Mutating a nanobody against a DUF1858 domain protein

The target is the DUF1858 domain-containing protein of Veillonella montpellierensis.

Target sequence: MKIRKDMPLVEALAVSPVIPEILVNYGMLCLFCNATEGVSVLEACKGHGMTESYVDDMIEDINDYLANITPEELENARDSIYASFNTYHGRM

Starting nanobody, numbered sequentially along the chain: QVQLVESGGGLVQAGGSLRLSCAASGSSARMPTVGWYRQAPGKQRELVAAITLLGRTKYADSVKGRFTLSRDNAKNTVYLQMNSLKPEDTAVYYCNVETVRDYWGQGTQVTVSS

This is the structural model for those sequences.
Amino acid sequence: MKIRKDMPLVEALAVSPVIPEILVNYGMLCLFCNATEGVSVLEACKGHGMTESYVDDMIEDINDYLANITPEELENARDSIYASFNTYHGRM
Amino acid sequence: QVQLVESGGGLVQAGGSLRLSCAASGSSARMPTVGWYRQAPGKQRELVAAITLLGRTKYADSVKGRFTLSRDNAKNTVYLQMNSLKPEDTAVYYCNVETVRDYWGQGTQVTVSS
């Protein structure tokens, strides 16, 4: 499954349970503060100060990750991301 | 307000190895994509290697096979392992977190003697 920068943000968030945490770590600190219906991934990212080239690199990183992750690697990645997110996640 | 601290530089003979570290500090610091850059005297700063949040790496052709990036997200630290060092690797090495605004660290000097 892939996400696109022109995709509605809410659709992208539903593609995989790891996507919300990845976006927060890329700098979308409040996924729902600016989430109104109809905004694209690109529009939301630009609202957080990201350039389009930064968003392109982020999208490529996410899609490559989704294409190559095994169930075991997903569980290990969630543990690592989760540890980082526990320190930060509760501040939004 | 991410503060970046480079370390691990020094003087080494050609063929030797060094490991550079890039650590972010500050409250709520994150390091999504981190790039290592180098600048020799009188030259432009050039990208050496980059690692994404999710671990994808890319390397300049001049360092492929000799340099390896890794990261430890729990420690907010990125490591650049430099092997088979050459005199042309001599430079000040900088790390940078790709954000809206670029903030450069002080850099760490790597000197490779022949």

Every structure and binding outcome here comes from computation, not measurement.

Following S28D/L54F/R56V/V100R, predicted affinity falls sharply relative to the parent (the best design so far, here the starting nanobody). In the parent's CDR2, Leu54 packs against target Ile22, Asp61, Ile62 and Tyr65, while Arg56 forms salt bridges with target Glu60 and Asp64. Ser28 and Val100 make little or no contact. The variant has no reliable modelled pose. The CDR2 changes are the likely cause, but this variant cannot separate them.

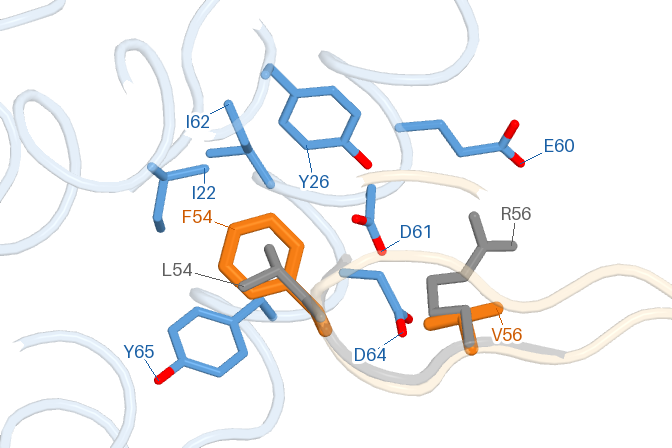
L54F and R56V laid onto the parent's pose near target Ile22, Glu60, Asp61, Asp64 and Tyr65, with old side chains gray, new ones orange and target residues blue. The close-ups each come from a single predicted structure, whose polar contacts are dashed; the discussion ignores those that don't recur across predictions.

Variant L53I gives a large predicted loss of affinity. Leu53, in CDR2, rests against target Asn25 and Tyr26, and with isoleucine no dependable pose emerges. The two side chains are equal in size but branch at different points, so shape seems to matter here.

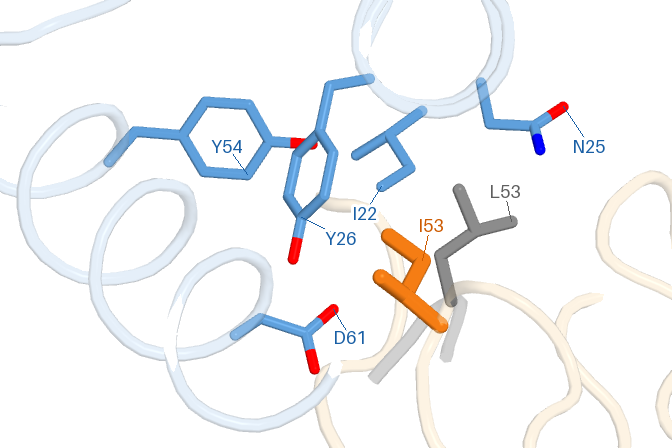
L53I beside target Asn25 and Tyr26.

The L53W mutant is predicted to be affinity-reducing. Its binding position is uncertain, but the broad tryptophan ring may fit poorly where leucine meets target Asn25 and Tyr26.

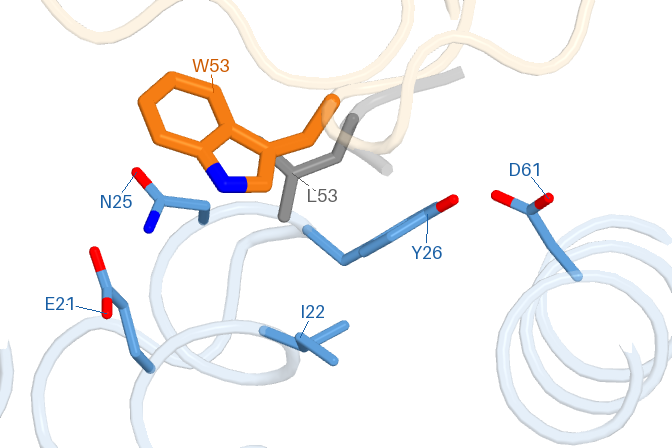
L53W near target Ile22, Asn25 and Tyr26.

The S28M/R30S/P32V/L53I variant is expected to bind far less tightly than the parent. In CDR1, Arg30 hydrogen-bonds to the backbone of target Val24 and lies against Asn25 and Tyr88, and Pro32 contacts target Tyr26. The variant cannot be placed with confidence. Since L53I alone already causes a large loss, this says little about the CDR1 mutations.

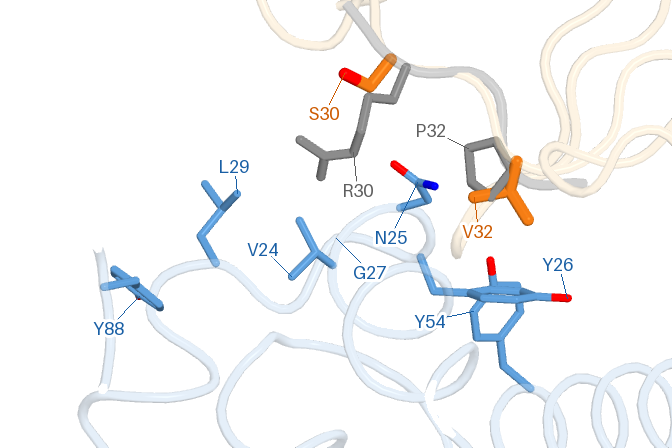
R30S and P32V near target Val24, Asn25, Tyr26 and Tyr88.

With R30S/P32V/L53Y/L54F in place, predicted binding is weaker than the parent's. All four original residues touch the target, and no trustworthy pose is found without them. Two aromatic rings might crowd the space the leucines occupy, though no single mutation can be blamed.

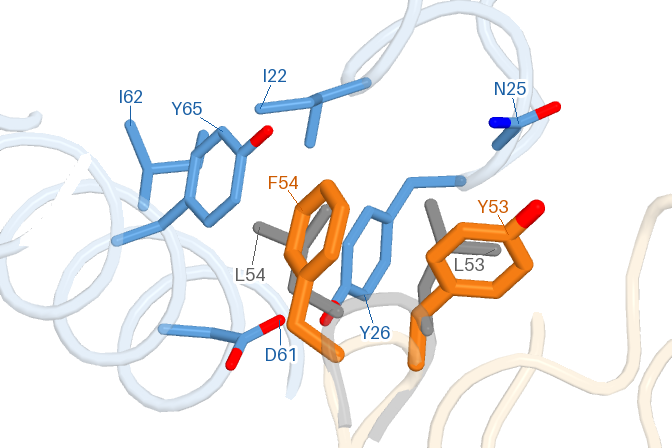
L53Y and L54F near target Ile22, Asn25, Tyr26 and Tyr65.

Predicted affinity drops steeply following L53R. A long, charged side chain replaces the compact leucine against target Asn25 and Tyr26, and the pose becomes uncertain. The target has acidic residues nearby, but an arginine here apparently cannot make up for leucine's packing.

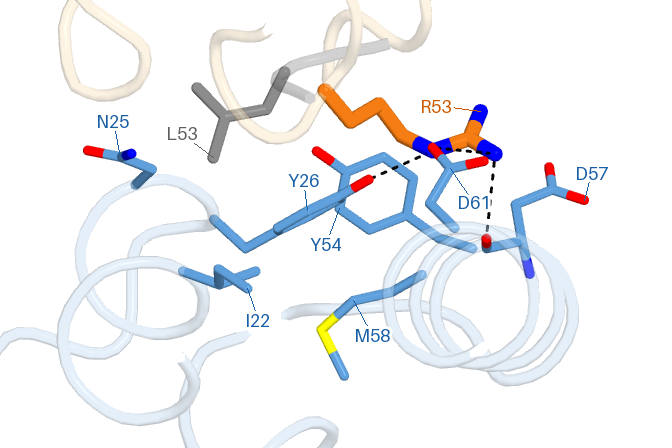
L53R near target Asn25, Tyr26, Asp57 and Asp61.

Variant L54W brings a large loss in predicted affinity. Leu54 sits in a mostly hydrophobic patch formed by target Ile22, Ile62 and Tyr65, and its backbone hydrogen-bonds to target Asp61. Tryptophan yields no convincing pose, perhaps because it is too bulky to preserve both interactions.

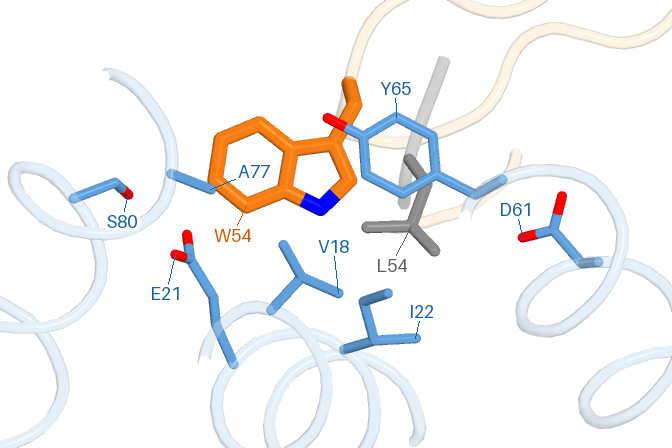
L54W near target Ile22, Asp61 and Tyr65.

The V100P mutant is predicted to be affinity-enhancing, and it becomes the parent. Val100, in CDR3, has no consistent contact, whereas proline packs against target Gly27. An unfavorable approach between the binder's Glu98 and target Asp57, both negative, also disappears. Proline restricts the backbone and may hold the loop in a more suitable shape.

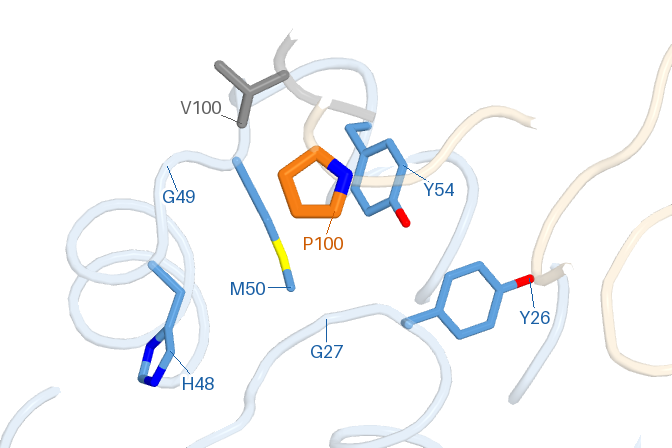
V100P near target Gly27, Met50 and Tyr54.

The L53F variant is modelled as binding far less tightly than this new parent. Phenylalanine keeps the position hydrophobic, yet no reliable pose replaces the one with leucine against target Asn25 and Tyr26. Hydrophobicity alone appears insufficient.

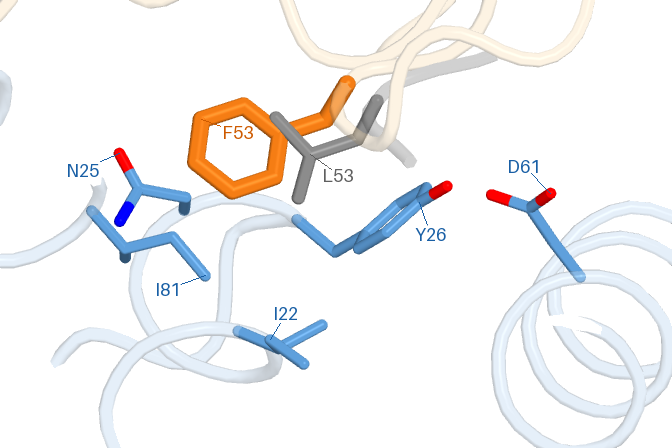
L53F near target Ile22, Asn25 and Tyr26.

With T99V in place, predicted binding is about the same as the parent's. The pose shifts, but valine, like threonine, only grazes target Tyr54. The hydroxyl at this CDR3 position seems to contribute little, and the parent keeps Thr99.

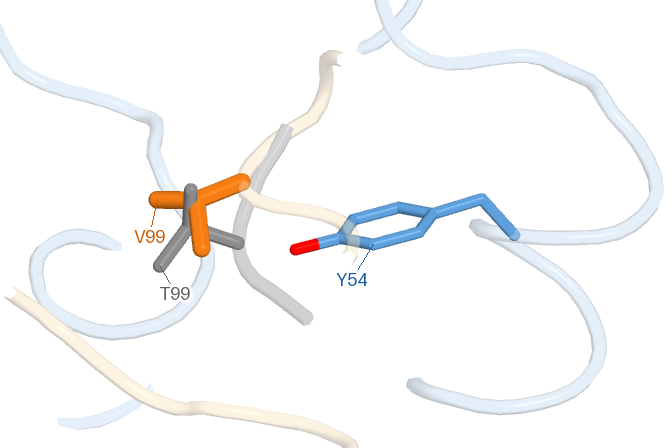
T99V beside target Tyr54.

Following R56V, predicted affinity decreases greatly. Arg56 lies along target Glu60, Asp61 and Asp64, pairing its positive charge with Glu60 and Asp64. Short, neutral valine cannot form those salt bridges, which probably explains why no firm pose is found. This mutation alone could account for the first variant's loss.

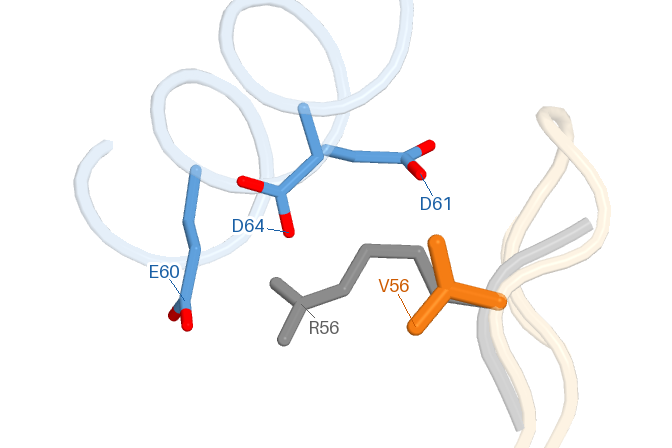
R56V laid onto the parent's pose beside target Glu60, Asp61 and Asp64.

Variant L53A shows a large predicted affinity loss, again with an uncertain pose. Alanine presumably leaves a gap against target Asn25 and Tyr26. Smaller, larger, charged and differently branched replacements all fare worse, suggesting a close fit for leucine.

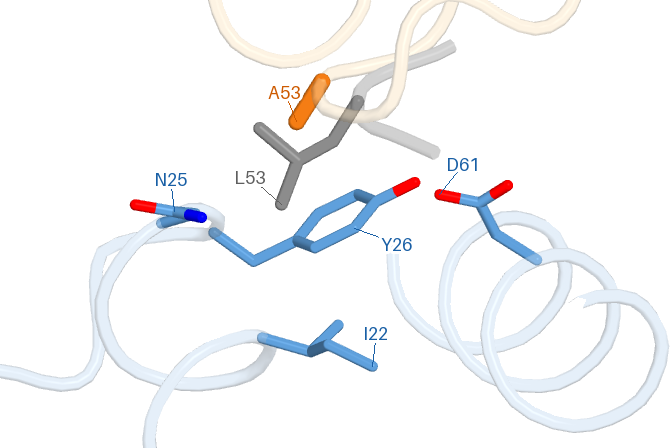
L53A near target Asn25 and Tyr26.

The L54V mutant is predicted to be strongly affinity-reducing, and its placement is unresolved. Valine is shorter and branches nearer the backbone, so it may not reach target Ile22, Ile62 and Tyr65 as leucine does. Together with L54W, this points to a narrow tolerance for size and shape.

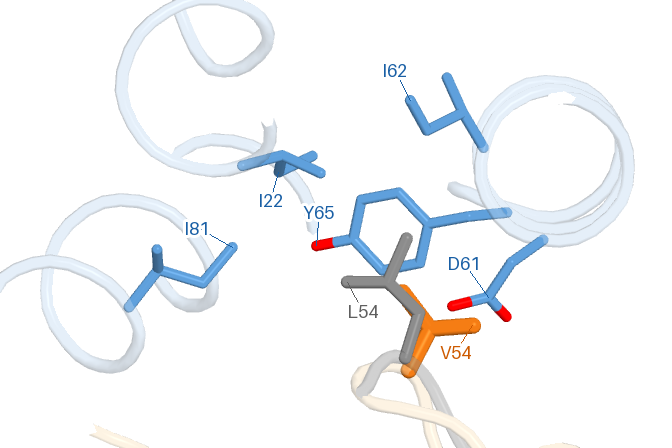
L54V laid onto the parent's pose near target Ile22, Asp61, Ile62 and Tyr65.

The T33N variant is expected to bind more tightly than the parent, and it is carried forward with V100P. In CDR1, Thr33 only brushes target Tyr26, and asparagine lightly touches both Tyr26 and Tyr54. These contacts hardly explain the gain. The binder's Pro100, however, now packs against target Met50 and Tyr54, so the benefit may come indirectly through CDR3.

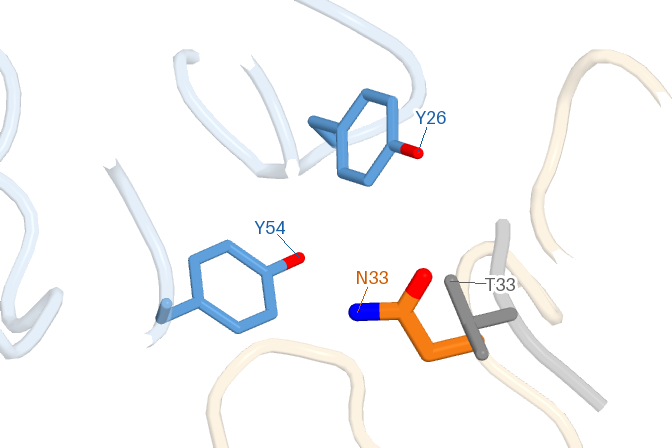
T33N near target Tyr26 and Tyr54.

With N33L/T52D/T99S/P100V in place, predicted binding is much weaker than the parent's, and the nanobody adopts a different pose. Thr52, in CDR2, hydrogen-bonds to target Asp61, whereas aspartate makes no lasting contact and may be repelled by that acidic surface. Leu33 skims target Asn25 and Tyr88, and Ser99 meets Asn25 and Tyr26. Val100 occupies the target patch that held Leu54. Filling that patch is evidently not enough, although the four effects cannot be separated.

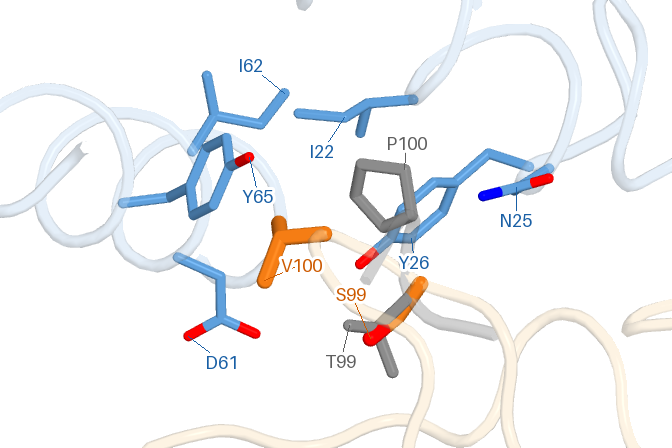
P100V and T99S, with the parent laid onto the new pose, near target Ile22, Asn25, Tyr26 and Tyr65.

Predicted affinity falls far below the parent's following R30L/L54R/E98M/P100R. In the parent, Arg30 contacts target Asn25, Glu98 contacts Tyr54, and Pro100 contacts Met50 and Tyr54. The variant has no credible pose. Placing a charge in Leu54's hydrophobic site and removing the helpful proline are both plausible causes.

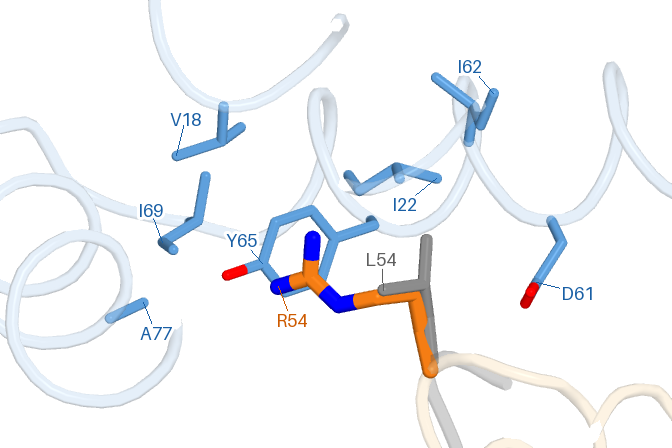
L54R laid onto the parent's pose near target Ile22, Asp61, Ile62 and Tyr65.

Variant R30K/N33K/T52W/Y59S gives a predicted affinity gain and becomes the parent. Where Arg30 rests against target Asn25, lysine hydrogen-bonds to it and also packs against Tyr82. Lys33 turns a marginal position into a salt bridge with target Asp57. Trp52 gives up threonine's hydrogen bond to target Asp61 but spreads across Tyr26, Asp57 and Asp61. Position 59 has no steady contact before or after.

The pose shifts as well. The backbones of Leu53 and Arg56 now hydrogen-bond to target Asp61, and Arg56 leaves target Asp64 while gaining a salt bridge with Asp57. Better charge pairing and broader packing may both help, but the credit belongs to the set of mutations.

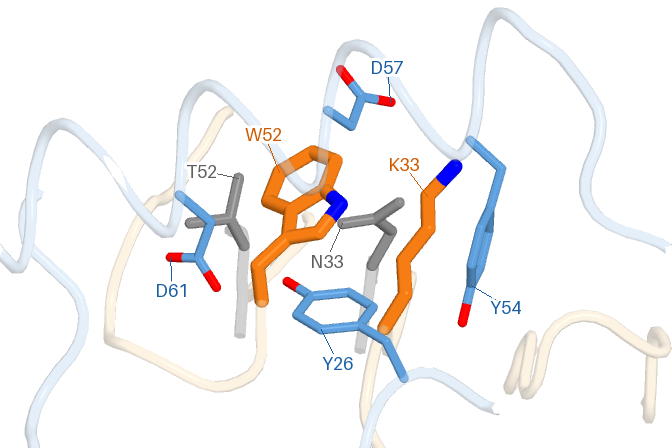
T52W and N33K near target Tyr26, Tyr54, Asp57 and Asp61.

The best design overall is R30K/N33K/T52W/Y59S/V100P relative to the start. It is predicted to bind far better than the starting nanobody, with a confidently modelled interface.

Final sequence: QVQLVESGGGLVQAGGSLRLSCAASGSSAKMPKVGWYRQAPGKQRELVAAIWLLGRTKSADSVKGRFTLSRDNAKNTVYLQMNSLKPEDTAVYYCNVETPRDYWGQGTQVTVSS

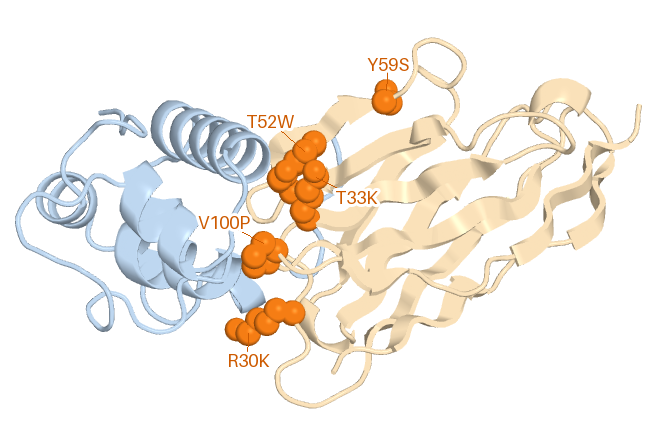
The whole final complex, with the target pale blue, the binder pale orange and side chains that differ from the start as orange spheres.

For this target, the predictions favor an interface centered on CDR2. Leucine is preferred at binder position 53, against target Asn25, Tyr26 and Tyr82, and at position 54, against target Ile22, Ile62, Tyr65 and Phe85. The backbone of binder residues 53 to 56 hydrogen-bonds to target Asp61. Position 56 calls for a long, positive side chain, with arginine bridging target Asp57 and Glu60.

Around that core, the predictions favor proline at binder position 100, against target Met50 and Tyr54. They also favor, as a group, lysine at 30 for target Asn25, lysine at 33 for Asp57, and tryptophan at 52 across Tyr26, Asp57 and Asp61. In the final model, the binder's Pro32 and Glu98 rest against target Tyr26 and Tyr54, respectively, and framework residues 72 to 74 and 76 add hydrogen bonds to target Tyr82 and Asn86. Position 99 accepts threonine or valine. The changes to avoid are resizing or reshaping either leucine, replacing Arg56 with a short neutral residue and, more tentatively, placing negative charge opposite the target's acidic helix.